Biochemist: The target is the DUF6883 domain-containing protein from Dolichospermum: YISVMTIPSNLVIQDAKITKYLLVYQPKSDKSGYLALAGYNLYNWEILKSDIIKAVEGSEIADVTPTGYGTQFTVKNQWHGPNGRLLRVITIWQQGQ

The starting binder is a nanobody, numbered sequentially along its chain: QVQLVESGGGLVQAGGSLRLSCAASGSIDYVGRMGWYRQAPGKERELVAAISVVGRTEYADSVKGRFTISRDNAKNTVYLQMNSLKPEDTAVYYCNFIEDSLFRDDDPDVDYWGKGTPVTVSS

Predicted structure:
Amino acid sequence: YISVMTIPSNLVIQDAKITKYLLVYQPKSDKSGYLALAGYNLYNWEILKSDIIKAVEGSEIADVTPTGYGTQFTVKNQWHGPNGRLLRVITIWQQGQ
Amino acid sequence: QVQLVESGGGLVQAGGSLRLSCAASGSIDYVGRMGWYRQAPGKERELVAAISVVGRTEYADSVKGRFTISRDNAKNTVYLQMNSLKPEDTAVYYCNFIEDSLFRDDDPDVDYWGKGTPVTVSS
């Protein structure tokens, strides 16, 4: 009866999350420096979106947390960015109830 | 789950040096930061030094110029070189690793702490 929970194939990332947050310098919790080490920038942001979705779809769920609006799923992945550097990435996904 | 083990603490004369190490049981090459905190008896735990995954450093004013934080991602280890030690540096030093998710823009959601290594600086 015990099965491994996996992330579904219909993931959505809003473009602004990538173009206005992930790839833009933040004074707190900056992600852009780490992503830039792997070759992601605002000129190739669509590649980052595609790579995240490809890495996460079908992945094992590392953690499940109930929320007031549904359930959060934590996923850990690694992949090689455009310049060949290995990235280790943690993502959190919201599913409504 | 990451475990953190500190080493290098002990008793040292004022003006001396110590090097603390913090070995992690897993990869520290994630968005987030590694850091050292200290807590003296009767005081709140305070940040001493931090280093981000891209190598940006931050120091408490009281240790700036005397302490240097560094990291070796291949060994999953963070170091604190403590020079020109003063009796005021006497505390238990704790290693901290904050593992951040790519999408979260608030406080970090995973926070790992070592058990601490005591440092005593005698006059």

Where do they meet?

Structural biologist: All three CDR loops meet a site that includes the target's helical Tyr21, Lys31 and Tyr34 and its strand residues from Arg85 to Trp93. Nothing here is measured: structures and outcomes alike come from a prediction model. Each design makes one swap in the template, the best sequence so far.

Biochemist: The binder's Val31, in CDR1, rests against the target's Lys31 and Tyr34. Is the V31I variant predicted to bind more strongly?

Structural biologist: Yes, it appears to. Isoleucine keeps the same partners, and its extra carbon probably fills the space beside them better. This becomes the template.

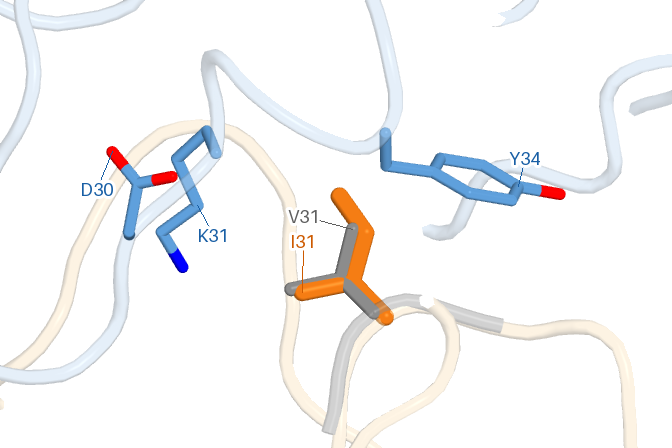
V31I beside the target's Asp30, Lys31 and Tyr34, with the old side chain gray, the new one orange and target residues blue. The close-ups each come from a single predicted structure, whose polar contacts are dashed; only those that persist from model to model count as bonds in the text.

Biochemist: Our Ile98, in CDR3, has no steady target contact. Does I98R give better predicted affinity than the template?

Structural biologist: No, far poorer. Arginine finds no partner either, and our Arg56 loses its hydrogen bond to the target's Tyr25. The isoleucine may support the loop's shape.

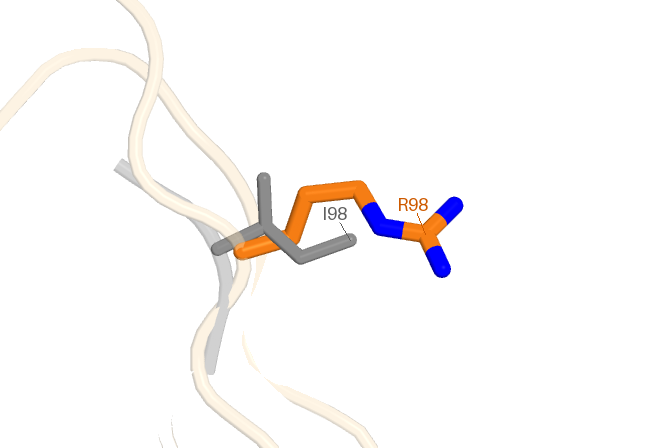
I98R, with no target residue close enough to draw.

Biochemist: Our Met34, in CDR1, also lacks steady target contact. How would you describe the predicted impact of M34V?

Structural biologist: Strongly negative. Valine stays off the target. Our Asp29 and Tyr30 gain packing on its Arg88 and Val89 respectively, but Asp29 loses its salt bridge to its Arg85. A shorter side chain may unsettle CDR1 from beneath.

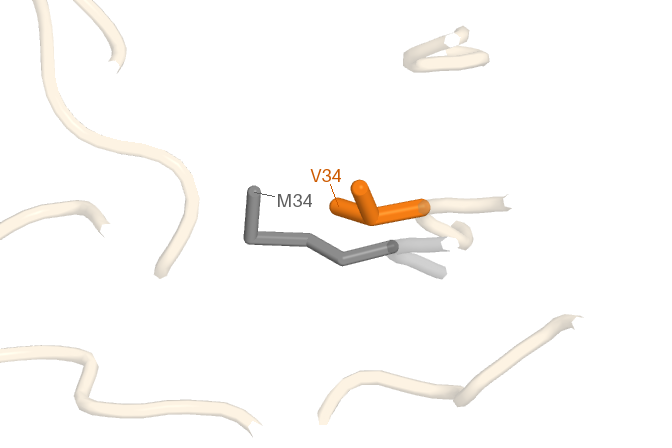
M34V, with no target residue near enough to show.

Biochemist: In CDR3, Glu99 forms a salt bridge with the target's Lys76 and leans on its Ile90. Is E99V expected to bind more strongly?

Structural biologist: Yes, it appears stronger. The salt bridge goes, the Ile90 contact stays, and our Leu102 gains a backbone hydrogen bond to the target's Lys31. Valine probably suits that nonpolar neighbor, and exposed salt bridges are often worth little. E99V joins the template.

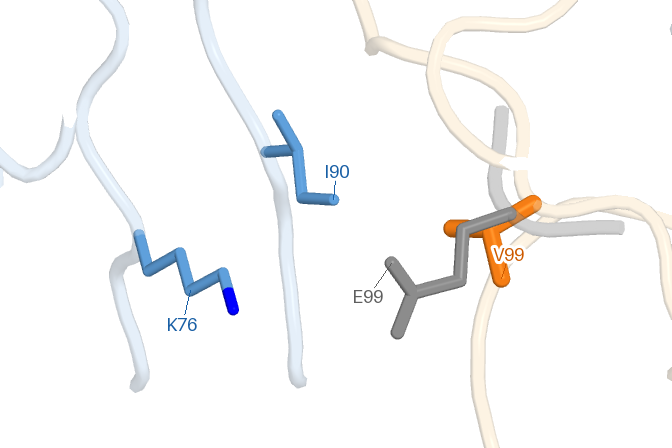
E99V with the target's Lys76 and Ile90.

Biochemist: Next door, Asp100 hydrogen-bonds to the target's Ser29. Does D100E improve the computed affinity?

Structural biologist: No, it is about equal. Glutamate keeps that bond, packs against Ser29 and forms a salt bridge with the target's Lys31, but our Leu102 loses its bond to that lysine. The changes may cancel, and aspartate stays.

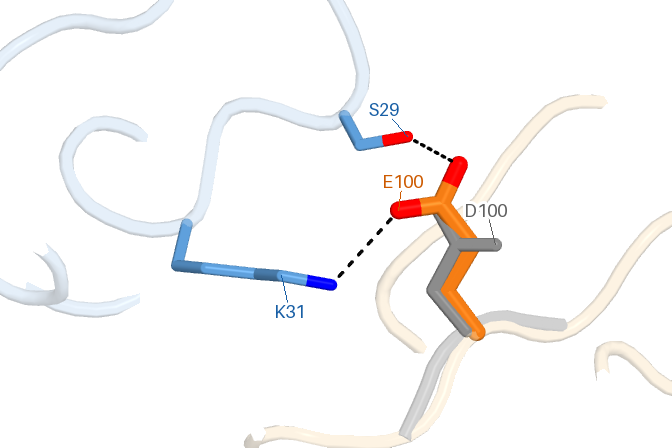
D100E with the target's Ser29 and Lys31.

Biochemist: CDR3's Phe103 nestles among the target's Ile13, Lys17, Leu22, Thr91 and Trp93, with a backbone hydrogen bond to Lys17. What is the predicted impact of F103Y?

Structural biologist: Very negative, and the new ring cannot be placed reliably. This largely hydrophobic pocket probably has no room or partner for a hydroxyl.

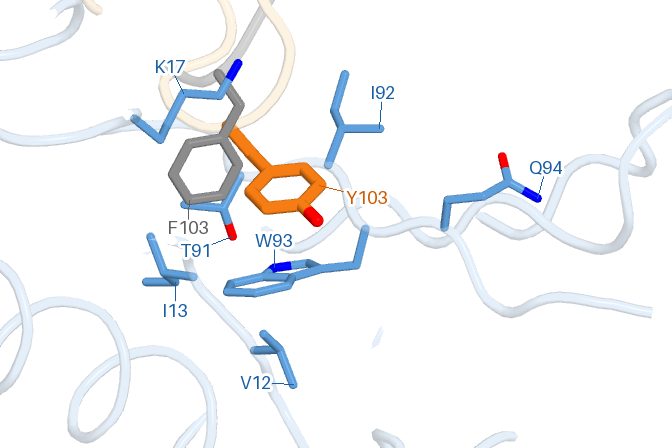
F103Y among target residues including Ile13, Lys17, Thr91 and Trp93.

Biochemist: In CDR2, Val53 touches the target's Tyr34. Is V53Y predicted to bind more tightly?

Structural biologist: No, much more weakly. Tyrosine keeps that contact and hydrogen-bonds to the target's Arg85, while our Tyr30 and Ile31 reach its Val89. But our Asp29 loses its hold on Tyr34, and our Asp100 its bond to Ser29. The ring probably shifts the neighboring loops.

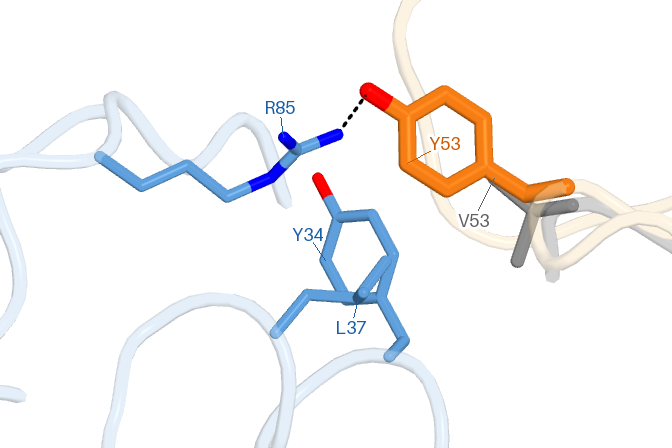
V53Y with the target's Tyr34, Leu37 and Arg85.

Biochemist: CDR3's Ser101 lies against the target's Ile90 and Ile92 and makes a backbone hydrogen bond to its Lys31. Does S101M give better modelled affinity?

Structural biologist: No, far poorer, with no dependable binding position. Methionine may be too long for this space, and it gives up the hydroxyl.

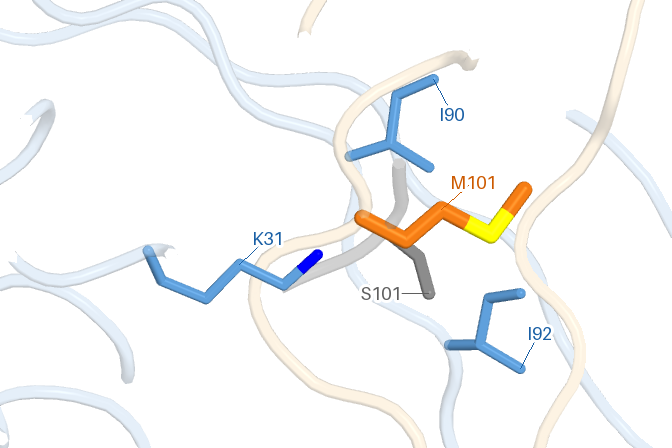
S101M with the target's Lys31, Ile90 and Ile92.

Biochemist: Further along CDR3, Asp105 rests on the target's Tyr21. How does D105Y affect predicted binding?

Structural biologist: Very negatively, and the pose becomes uncertain. The contacts don't say why, though added bulk or lost charge could disturb the loop.

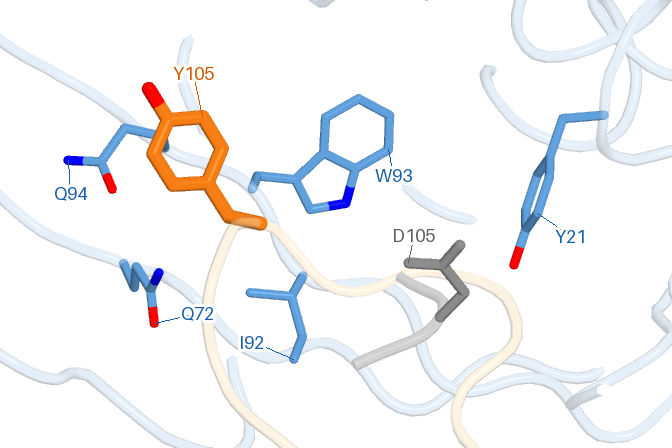
D105Y laid onto the earlier design's pose, near the target's Tyr21, Gln72, Ile92, Trp93 and Gln94.

Biochemist: Back to our Val53, beside the target's Tyr34. Is V53F expected to bind more strongly?

Structural biologist: No, far more weakly. Phenylalanine touches the target's Tyr34 and Leu37, but our Val54 loses Leu37, Asp29 stops packing on Tyr34, and Asp100 loses its bond to Ser29. With both aromatics faring poorly, bulk is the likely problem.

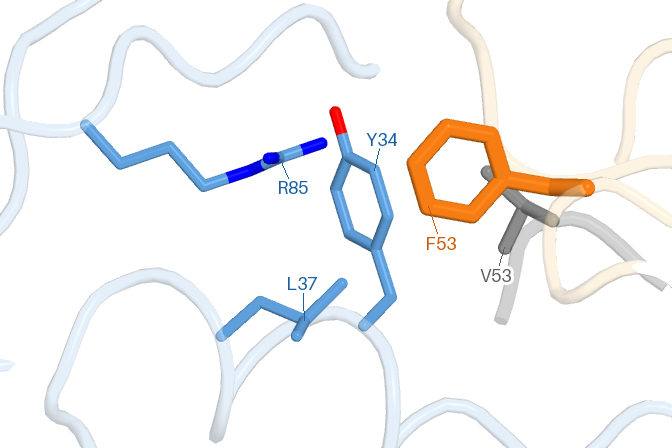
V53F with the target's Tyr34, Leu37 and Arg85.

Biochemist: CDR1's Asp29 forms salt bridges with the target's Arg85 and Arg88, and meets its Tyr34 through packing and a backbone hydrogen bond. Does D29N raise the predicted affinity?

Structural biologist: No, it falls sharply, and no trustworthy pose emerges. Asparagine is nearly the same size but neutral, so the arginines probably need a negative partner.

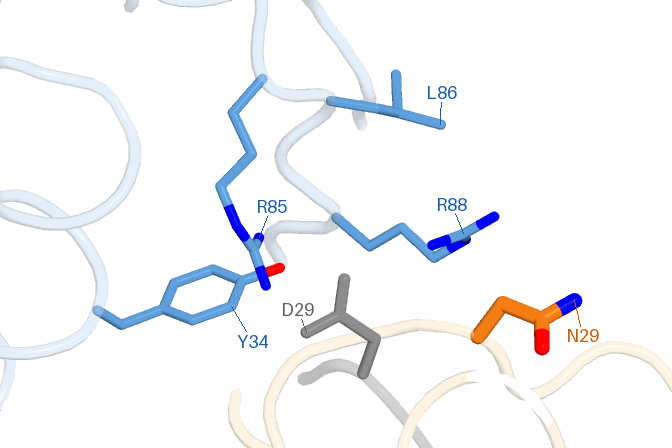
D29N laid onto the earlier design's pose, near the target's Tyr34, Arg85, Leu86 and Arg88.

Biochemist: Our Ser101, again, meets the target's Lys31, Ile90 and Ile92. What is the computed impact of S101V?

Structural biologist: Strongly negative, without a reliable placement. Valine is compact, so length alone cannot explain both results here. The missing hydroxyl may matter.

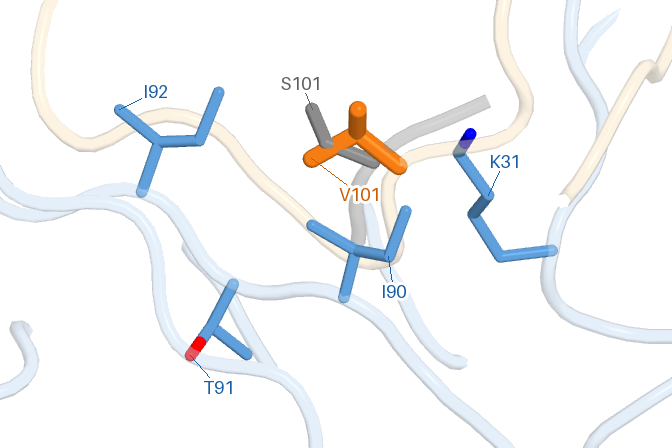
S101V with the target's Lys31, Ile90, Thr91 and Ile92.

Biochemist: Our Phe103 fills the target's pocket around Ile13, Leu22 and Trp93. Is F103R predicted to bind more strongly?

Structural biologist: No, much more weakly, and its position is unresolved. Burying a charge near the target's Lys17 is probably costly. As with tyrosine, the pocket seems to resist polar groups.

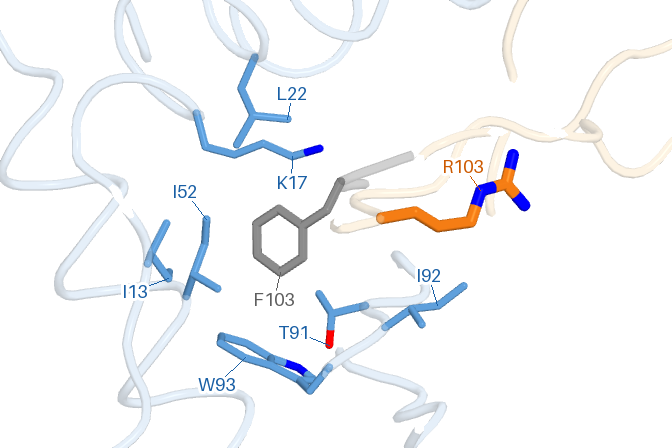
F103R among target residues including Ile13, Lys17, Leu22 and Trp93.

Biochemist: In CDR1, Ser27 touches the target's Arg88. Does S27P give better expected affinity?

Structural biologist: No, poorer. Proline keeps that contact, and our Tyr30 and Ile31 reach the target's Val89. However, our Asp29 loses its Tyr34 packing and Arg85 salt bridge, and our Val54 leaves Gly33. Proline's rigid backbone probably reshapes the loop.

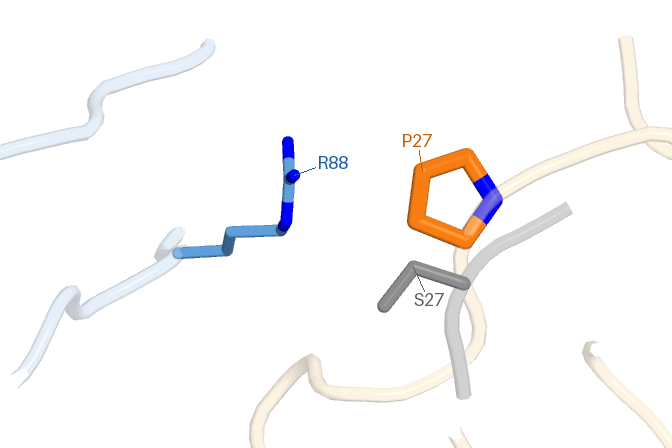
S27P with the target's Arg88.

Biochemist: CDR1's Tyr30 lies across the target's Arg88 and Ile90. How would you describe the predicted effect of Y30D?

Structural biologist: Very negative, leaving the binding position in doubt. Aspartate could complement the arginine, but it probably cannot replace a broad ring covering both side chains.

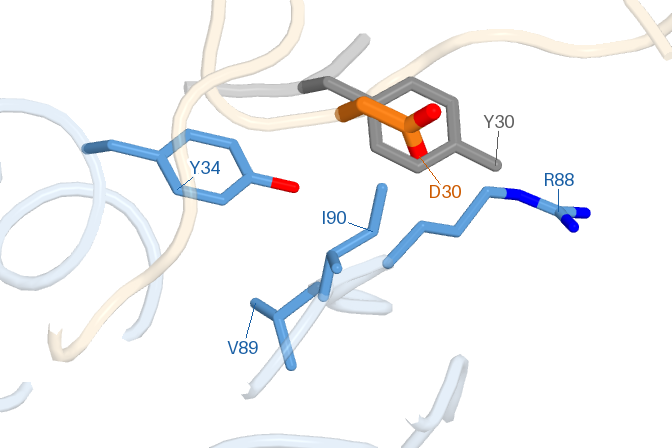
Y30D with the target's Tyr34, Arg88, Val89 and Ile90.

Biochemist: CDR2's Val54 sits against the target's Gly33 and Leu37. Is V54I modelled as binding more strongly?

Structural biologist: No, it appears comparable. Isoleucine also touches the target's Tyr34, while our Phe103 stops packing on its Lys17. The extra carbon seems tolerated without net benefit, so valine stays.

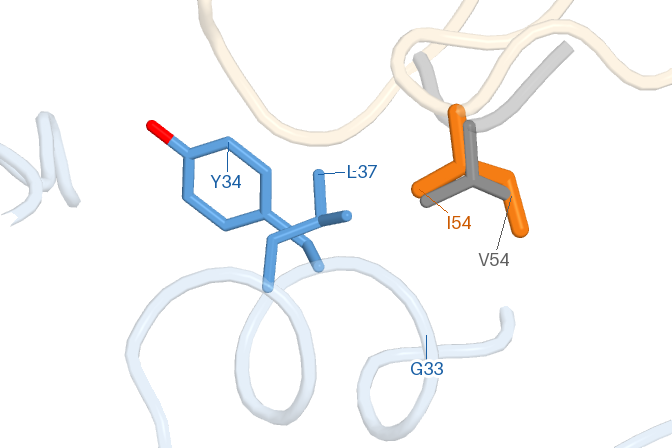
V54I with the target's Gly33, Tyr34 and Leu37.

Biochemist: Take our Ser101, with its backbone bond to the target's Lys31 and its packing on Ile90 and Ile92. Does S101T give better predicted affinity?

Structural biologist: Yes, better, and it enters the template. The contacts are unchanged, but the added methyl probably fits more snugly against the isoleucines. Threonine is shaped like valine, so their difference points to the hydroxyl, although the contacts don't reveal its role.

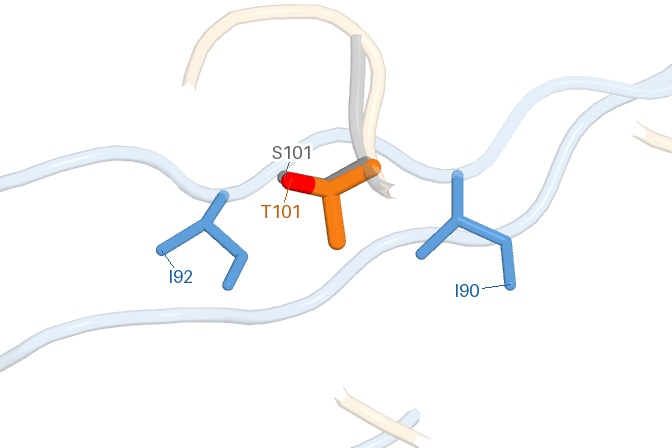
S101T with the target's Ile90 and Ile92.

Biochemist: Which design is best overall?

Structural biologist: The one carrying V31I, E99V and S101T, with a confidently modelled interface and far better predicted binding than the start. Its sequence is: QVQLVESGGGLVQAGGSLRLSCAASGSIDYIGRMGWYRQAPGKERELVAAISVVGRTEYADSVKGRFTISRDNAKNTVYLQMNSLKPEDTAVYYCNFIVDTLFRDDDPDVDYWGKGTPVTVSS

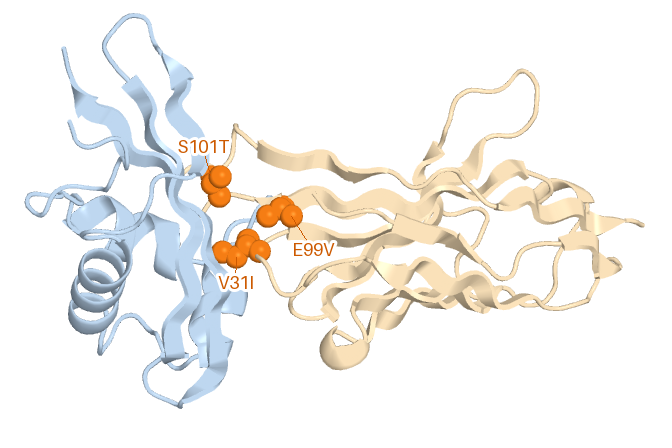
The final complex, with the target pale blue, the binder pale orange and side chains that differ from the start as orange spheres.

Biochemist: So what does this target want from a binder?

Structural biologist: The predictions favor a CDR3 with phenylalanine at 103 in the hydrophobic pocket and a small hydroxyl-bearing residue at 101, preferably threonine. Between them, our Leu102, never varied, packs into the target and pairs its backbone with the target's Ile90. Valine is preferred to glutamate at 99, either acid serves at 100, and aspartate beats tyrosine at 105.

In CDR1, they favor a negative charge at 29 facing the target's Arg85 and Arg88, tyrosine at 30 and isoleucine at 31. In CDR2, they favor compact valine at 53 and valine or isoleucine at 54, against the target's helix around Tyr34.

They argue against polar groups at 103, purely nonpolar side chains at 101, aromatics at 53 and proline at 27. The binder's Met34 and Ile98 also seem best kept, despite making no steady target contact. The predicted gains come from compact side chains that preserve the existing packing.